# Tuning a minibinder against a fungal 3-oxoacyl-ACP reductase

The target was a 3-oxoacyl-[acyl-carrier protein] reductase from the fungal group leotiomyceta, possibly just one domain of it. Its binding site combined a β-strand available for backbone pairing, a neighboring helix with both nonpolar and charged side chains, and the surrounding loops.

Target sequence: MASLEGKVIAVTGAASGIGRAVARECASRNARLALADVQRKQLEEFAKELESEGTEVTATVVDVSDSDSVDRWIGATIDHYGRLDGAANIAGIEGDEKVFLITTRSL

Starting minibinder, 94 residues: GRPPPRISLFVYDPKTGRRLGWRADFPDELIEREADPERVGRNLVLYLEFALEQLAKEGEVEPEFDEFPPDMSEEEARRRLAELRRELEELRRR

Co-folded model of the target and the binder:
């Protein structure tokens, strides 16, 4: 049976809408989360909710159109968890075909 | 050149750090305005979970998820993923 236990999943657009739903579902499957959004207050409230339910989660204000901000977030995520297994990019970046390069490490 | 899709899923090879070809991109027309965000979110995670499961198998095969609208019912999504799983197993056997 597949599960996300032990996996680290990064989610952009996580404070609302589809991104919030993705993060909540990953949490219900025992994933550890790195959440990003521009809406600080909503993002922090959501992260606290997930933590209160037992989920290991980080929350970072990130504008995905700012590649330096994304790079710092990914680096901090890997520093915190020691790995990154997958990502859901819900915020979207128009006009840029560049691959969202997230380096993963095995634990 | 059209703009990239607004929703992308990625999986990574923990041994090499490379992003794998298990990418699912959902263009705007597949994400209906009336789509239920909770249903879409659950389906996207099912697809991500499936992709991570396939990463662990030998005989790497990279299906396209373009026939998996994200707002279908969970039961139908699971059924179609079971069919895709069988197809990938056959491809791995040659």
């Amino acid at each position: 049976m597949a599960s996300l236990e032990g996996k680290v999943i990064a989610v952009t657009g996580a404070a609302s809408g589809i991104g919030r739903a993705v993060a909540r579902e990953c949490a219900s499957r025992n994933a550890r989360l790195a959440l990003a959004d521009v809406q600080r207050k909503q993002l922090e409230e959501f992260a606290k909710e997930l933590e209160s339910e037992g989920t290991e989660v980080t929350a970072t204000v990130v504008d995905v159109s700012d590649s330096d901000s994304v790079d710092r977030w990914i680096g901090a995520t890997i520093d915190h968890y020691g790995r990154l297994d997958g990502a859901a990019n819900i915020a979207g970046i128009e006009g840029d075909e560049k691959v969202f390069l997230i380096t993963t490490r095995s634990l | 050149g059209r703009p990239p899709p607004r929703i992308s899923l990625f999986v990574y090879d923990p041994k090499t750090g490379r992003r794998l070809g298990w990418r699912a991109d959902f263009p705007d027309e597949l994400i209906e305005r009336e789509a239920d965000p909770e249903r879409v979110g659950r389906n996207l995670v099912l697809y991500l979970e499936f992709a991570l499961e396939q990463l662990a198998k030998e005989g790497e095969v990279e299906p396209e998820f373009d026939e998996f609208p994200p707002d279908m019912s969970e039961e139908e999504a699971r059924r179609r993923l079971a069919e895709l799983r069988r197809e990938l197993e056959e491809l791995r056997r040659r």

The binder's first strand initially paired with target residues Asp85 to Asn89, while its first helix lay along the target helix bearing Ile18, Val22 and Arg29. Each variant was made from the incumbent, the best design so far, and compared with it. All structures and outcomes here are predictions, with no affinity measurements behind them.

## F10I

The binder's Phe10, in the first strand, made a backbone hydrogen bond with target Ala87 and packed against Ala87 and Phe100. With isoleucine there, the variant scored about level with the incumbent and was not kept. The pose shifted and the packing disappeared, but the hydrogen bond survived and binder Phe26 reached target Ile18. The ring seemed dispensable, or its loss was offset.

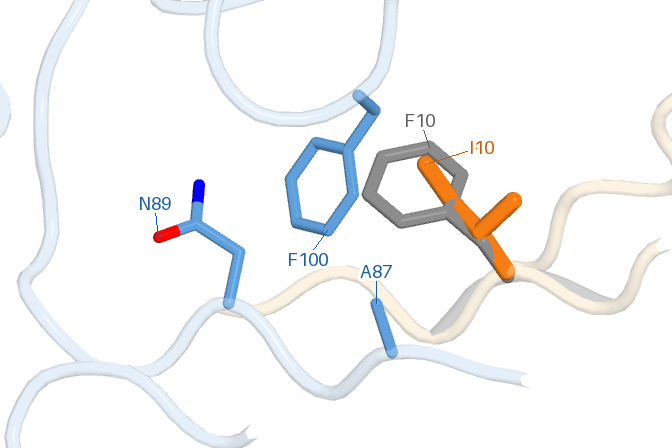
F10I, with the old side chain in gray, the new one in orange, and target Ala87, Asn89 and Phe100 in blue. Each close-up shows one of several predicted models, with close polar atoms joined by dashes; the discussion ignores those that don't recur across predictions.

## L44I

Leu44, in the binder's first helix, rested on target Val22. Its isomer isoleucine was predicted to bind more weakly. Ile44 still met Val22, but the binder moved, and its strand lost contacts with target Ala88, Asn89 and Ile90. Branching next to the backbone may have made it harder to seat helix and strand together.

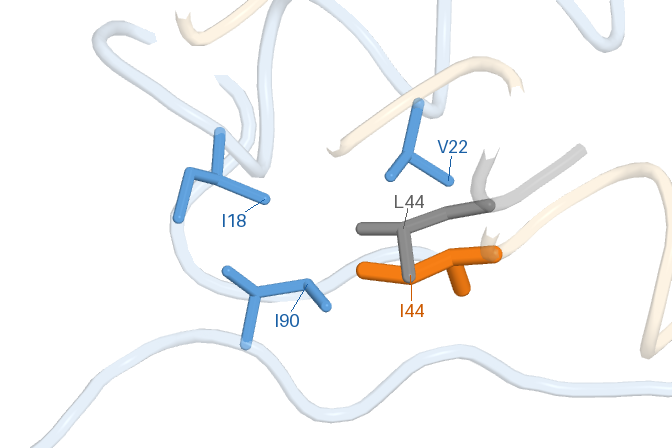
L44I beside target Ile18, Val22 and Ile90.

## L48M

One helical turn along, methionine replaced Leu48, which packed against target Ile9. The mutation was predicted to destabilize the complex. Met48 kept Ile9 and added target Leu101, yet the shifted binder lost backbone hydrogen bonds to Asp85, Ala87 and Asn89. The extra reach probably could not repay the lost strand pairing.

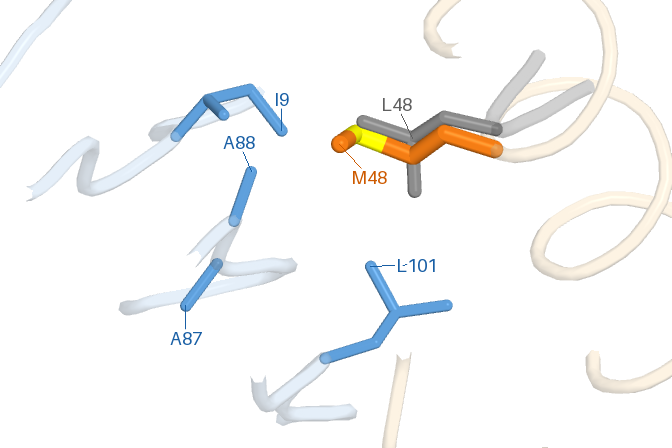
L48M with target Ile9, Ala87, Ala88 and Leu101.

## L46F

Leu46, on the same binder helix, only grazed target Arg29. Phenylalanine in its place scored far below the incumbent, and no reliable bound arrangement emerged. So slight an original contact did not explain the drop, though the ring might have disturbed the binder's own packing.

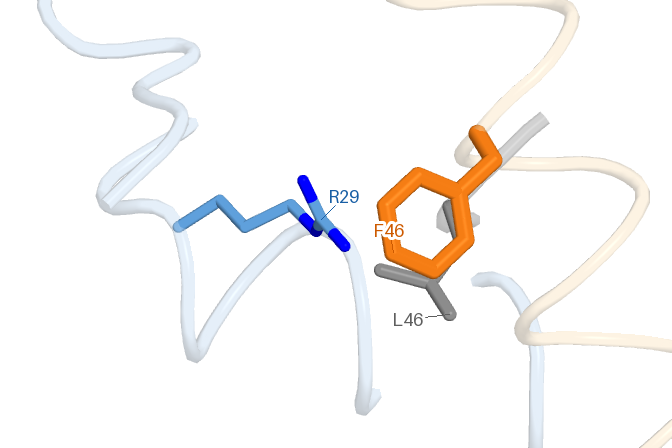
L46F near target Arg29.

## R42Y

The binder's helical Arg42 lay against target Glu25. Exchanging it for tyrosine was predicted to impair binding severely, leaving the binder's placement uncertain. A flexible, positive side chain plausibly suited that acidic neighbor better than a neutral ring, although no salt bridge had been modelled between them.

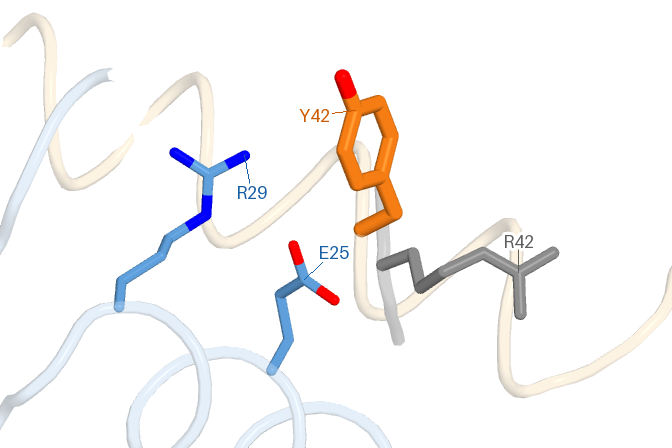
R42Y alongside target Glu25 and Arg29.

## F10L+V40A

This variant put leucine at Phe10, the strand residue contacting target Ala87 and Phe100, and alanine at Val40, a helix residue touching target Ile18. It was predicted to bind more weakly. In a shifted pose, Leu10 kept Phe100 but lost the hydrogen bond to Ala87, while Ala40 still reached Ile18. A potentially repulsive approach between binder Arg78 and target Arg29 also vanished. Poorer strand pairing or the smaller helix side chain may have outweighed that relief.

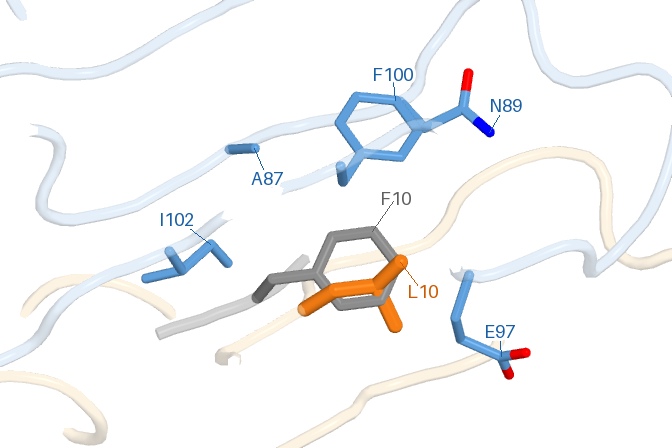
F10L with target Ala87, Asn89, Phe100 and Ile102.

## G59P

Gly59 sat in a binder loop with no lasting contact to the target. The proline variant scored above the starting design and became the incumbent. The pose changed, but Pro59 also stayed clear of the target, so direct contact could not account for the gain. Proline restricts backbone motion and may have steadied the loop.

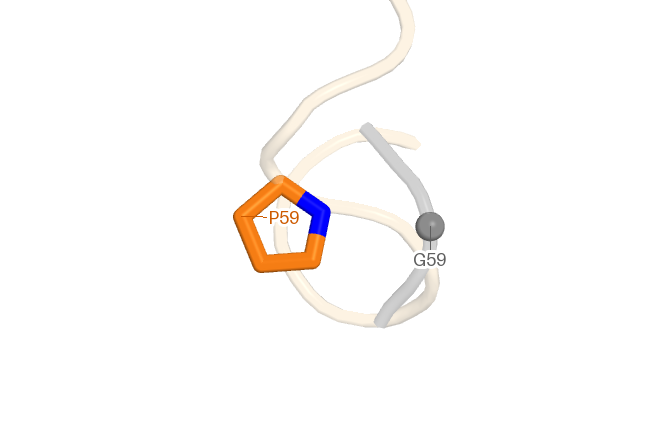
G59P, with the old binder laid onto the new pose and no target residue close enough to draw.

## F10V+Y12F

Valine replaced Phe10, which hydrogen-bonded to target Ala87, and phenylalanine replaced its strand neighbor Tyr12, which bonded to target Asp85 and packed along Leu84 to Ala87. Predicted binding was essentially unchanged, and the incumbent stayed. Both backbone bonds survived a shift in pose, although Phe12 packed only against Leu84 and Asp85. Backbone pairing appeared to matter more here than the exact side chains.

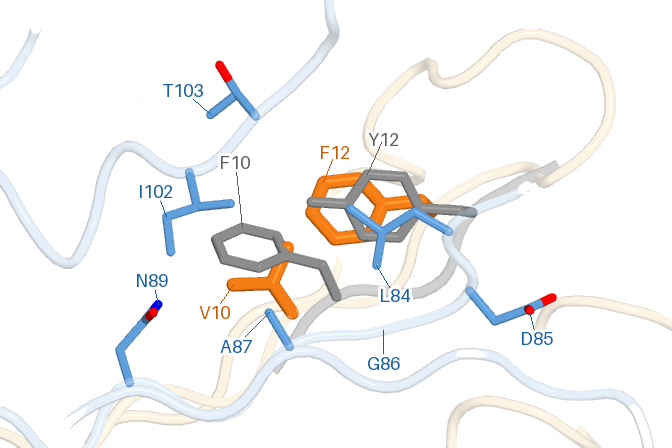
F10V+Y12F along target Leu84, Asp85, Gly86 and Ala87.

## V11Y+R19W

Large aromatics replaced two binder residues: strand residue Val11, which brushed target Asp85 and Gly86, and loop residue Arg19, which just reached target Thr104. The pair scored below the incumbent. The binder shifted, and Tyr11 remained peripheral while Trp19 spread over target Leu84 to Gly86, Thr103 and Thr104. Those added contacts did not explain the loss, but either bulky ring might have strained the fit.

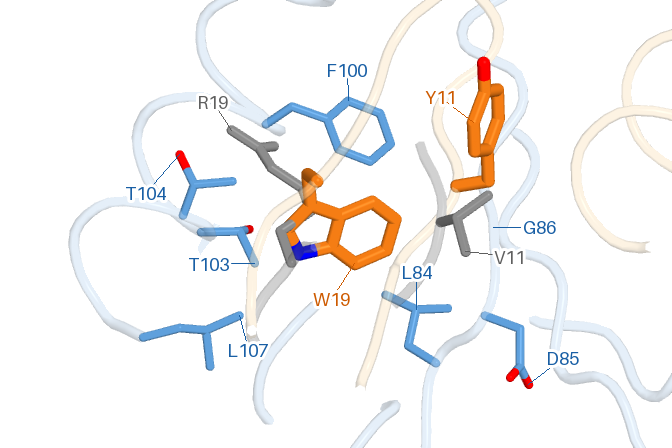
V11Y+R19W near target Leu84, Asp85, Gly86, Thr103 and Thr104.

## I7L

Ile7, early in the binder's strand, bridged target Ile18 and Ile90. Leucine there was predicted to impair binding. It held only Ile90 in the altered pose, although binder Glu49 gained packing against target Arg29. Isoleucine's shape was probably better at spanning both nonpolar partners.

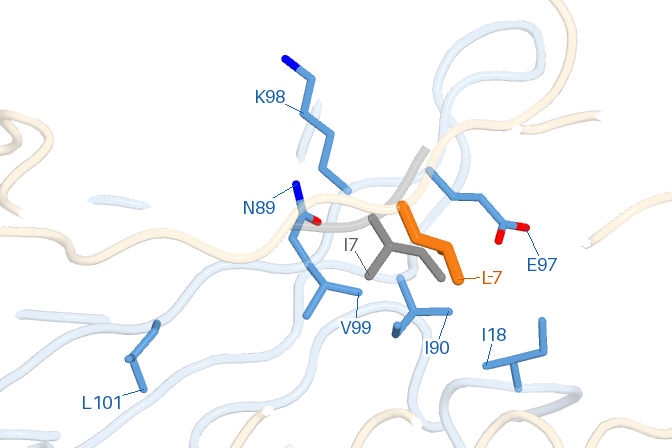
I7L with target Ile18, Asn89 and Ile90.

## S8N

Next along the strand, Ser8 shared a backbone hydrogen bond with target Asn89. The asparagine variant was predicted to bind much more weakly. The binder moved, and Asn8 bonded to the backbone of target Phe100 instead. Asparagine is larger and generally less comfortable in strands, which may have upset the original pairing.

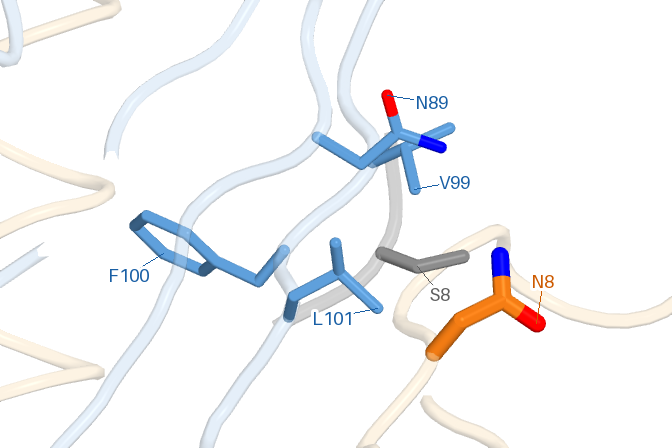
S8N among target Asn89, Val99, Phe100 and Leu101.

## P4F+I7V

Binder loop residue Pro4, in faint contact with target Leu101, became phenylalanine, while Ile7, against target Ile18 and Ile90, became valine. Together they were predicted to destabilize the complex. Phe4 found no steady partner, Val7 traded both contacts for target Ile93, and binder Tyr12 picked up target Thr104. As with I7L, losing the bridge was a plausible cause, though P4F could have contributed.

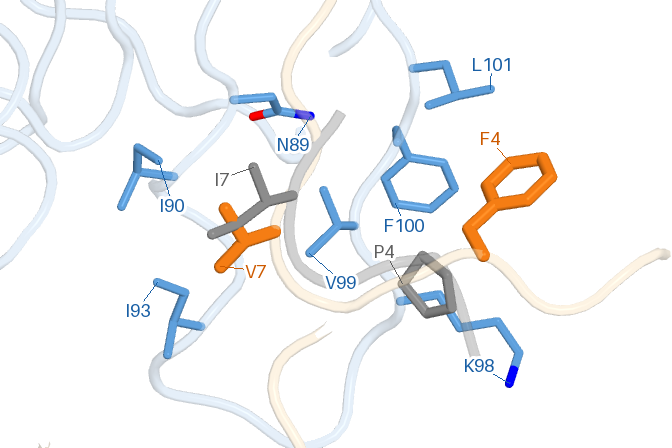
P4F+I7V near target Ile90, Ile93 and Leu101.

## L44I again

Leu44, still resting on target Val22, was changed to isoleucine once more, now in the binder carrying Pro59. This variant also scored below the incumbent. Contact with Val22 again persisted while the pose shifted, reinforcing the inference that leucine's shape fitted this helix position better.

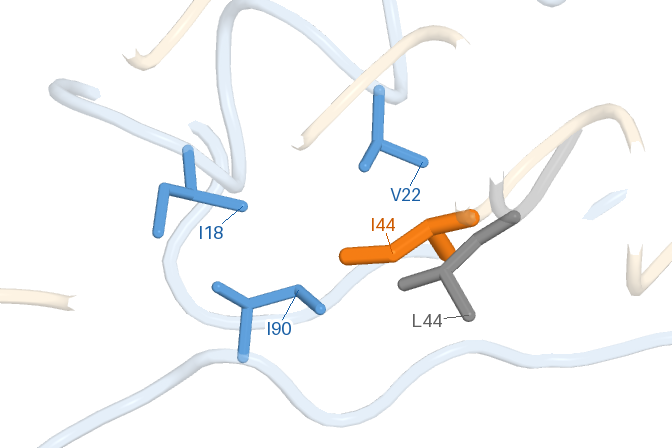
L44I with target Ile18, Val22 and Ile90.

## V45I

Val45 nestled between the helices, touching target Val22, Glu25, Cys26 and Arg29. Lengthening this binder residue to isoleucine was predicted to destabilize the complex greatly. The binder could no longer be placed with confidence, suggesting that the spot had little room for even one more carbon.

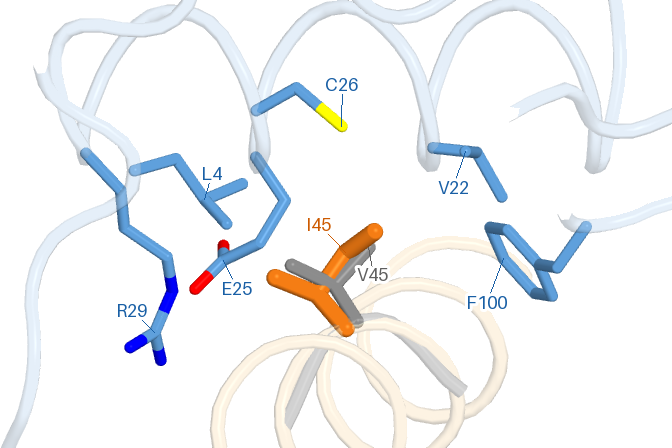
V45I facing target Val22, Glu25, Cys26 and Arg29.

## R19P+L52I

Proline replaced binder loop residue Arg19, which skimmed target Thr104, and isoleucine replaced helix residue Leu52, which lightly touched target Leu4, Ile9 and Asp85. The variant was predicted to bind much more tightly and became the incumbent. Pro19 now packed against Thr104, and Ile52 against Asp85. A stiffer loop and closer packing may both have helped, but neither mutation was tested alone.

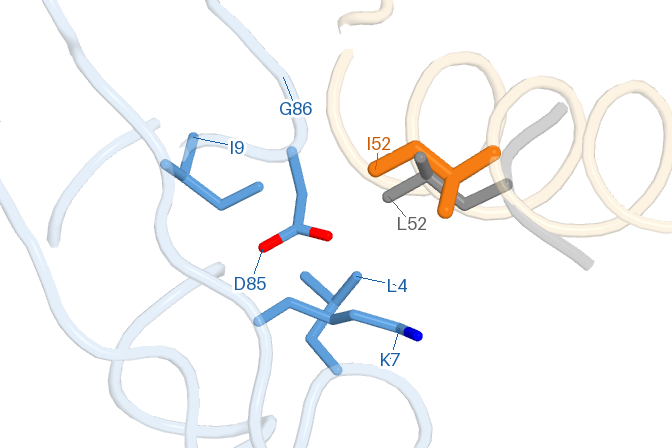
L52I with target Leu4, Lys7, Ile9 and Asp85.

## R18S+L48R

Arg18, a binder loop residue at the fringe of target Arg105 and Leu107, became serine, and Leu48, the helix's contact with target Ile9, became arginine. The result scored far below the incumbent and gave no dependable pose. Forcing a charge against nonpolar Ile9 was a likely cause, although the effect of R18S could not be separated.

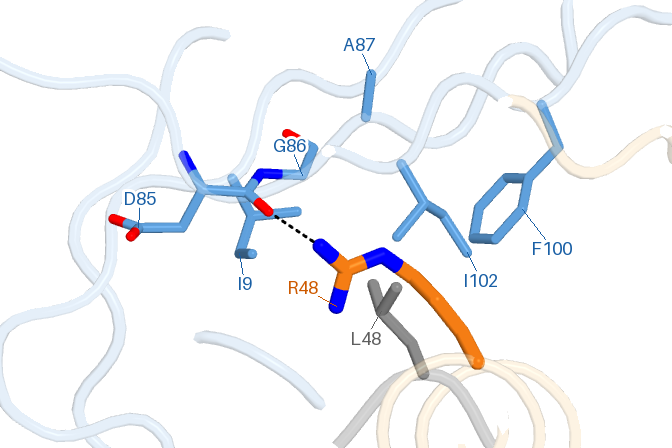
L48R near target Ile9, Asp85, Gly86 and Ala87.

## The resulting design

The best design carried R19P+L52I+G59P and scored far above the start, with a confidently predicted interface.

Final sequence: GRPPPRISLFVYDPKTGRPLGWRADFPDELIEREADPERVGRNLVLYLEFAIEQLAKEPEVEPEFDEFPPDMSEEEARRRLAELRRELEELRRR

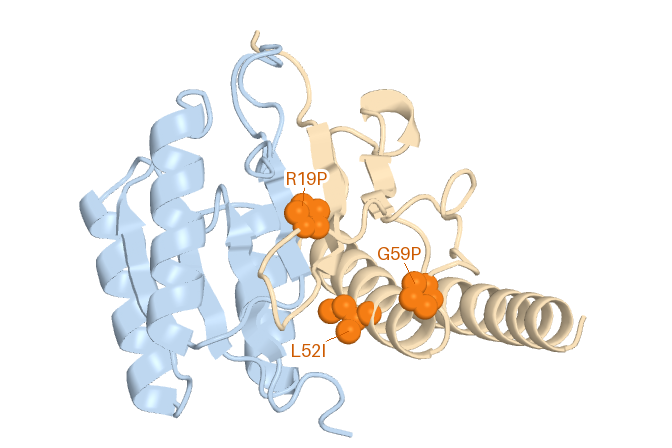
The final complex, with the target in pale blue, the binder in pale orange, and the side chains changed by R19P+L52I+G59P as orange spheres.

## What this target wants

The predictions favored a binder strand paired with the target's backbone, finally through binder Arg6, Ser8, Phe10 and Tyr12 opposite target Ala91, Asn89, Ala87 and Asp85. Position 10 tolerated isoleucine, or valine alongside Phe12. Position 8 preferred small serine to asparagine, and position 7 did best with isoleucine spanning target Ile18 and Ile90.

On the binder's helix, they favored closely fitted aliphatic side chains: Val40 on target Ile18, Leu44 on Val22, compact Val45 against Val22 and Cys26, and Leu48 on Ile9. Complementary charges flanked these, with binder Arg42 beside target Glu25 and binder Glu49 forming a salt bridge to target Arg29.

The predicted gains came from outside this core, through loop Pro59 and the combination of loop Pro19 with Ile52. The predictions argued against aromatics at binder positions 42 and 46, extra bulk at 45, isoleucine at 44, and methionine or probably a charge at 48. Added side-chain contacts were a poor trade when backbone pairing was lost.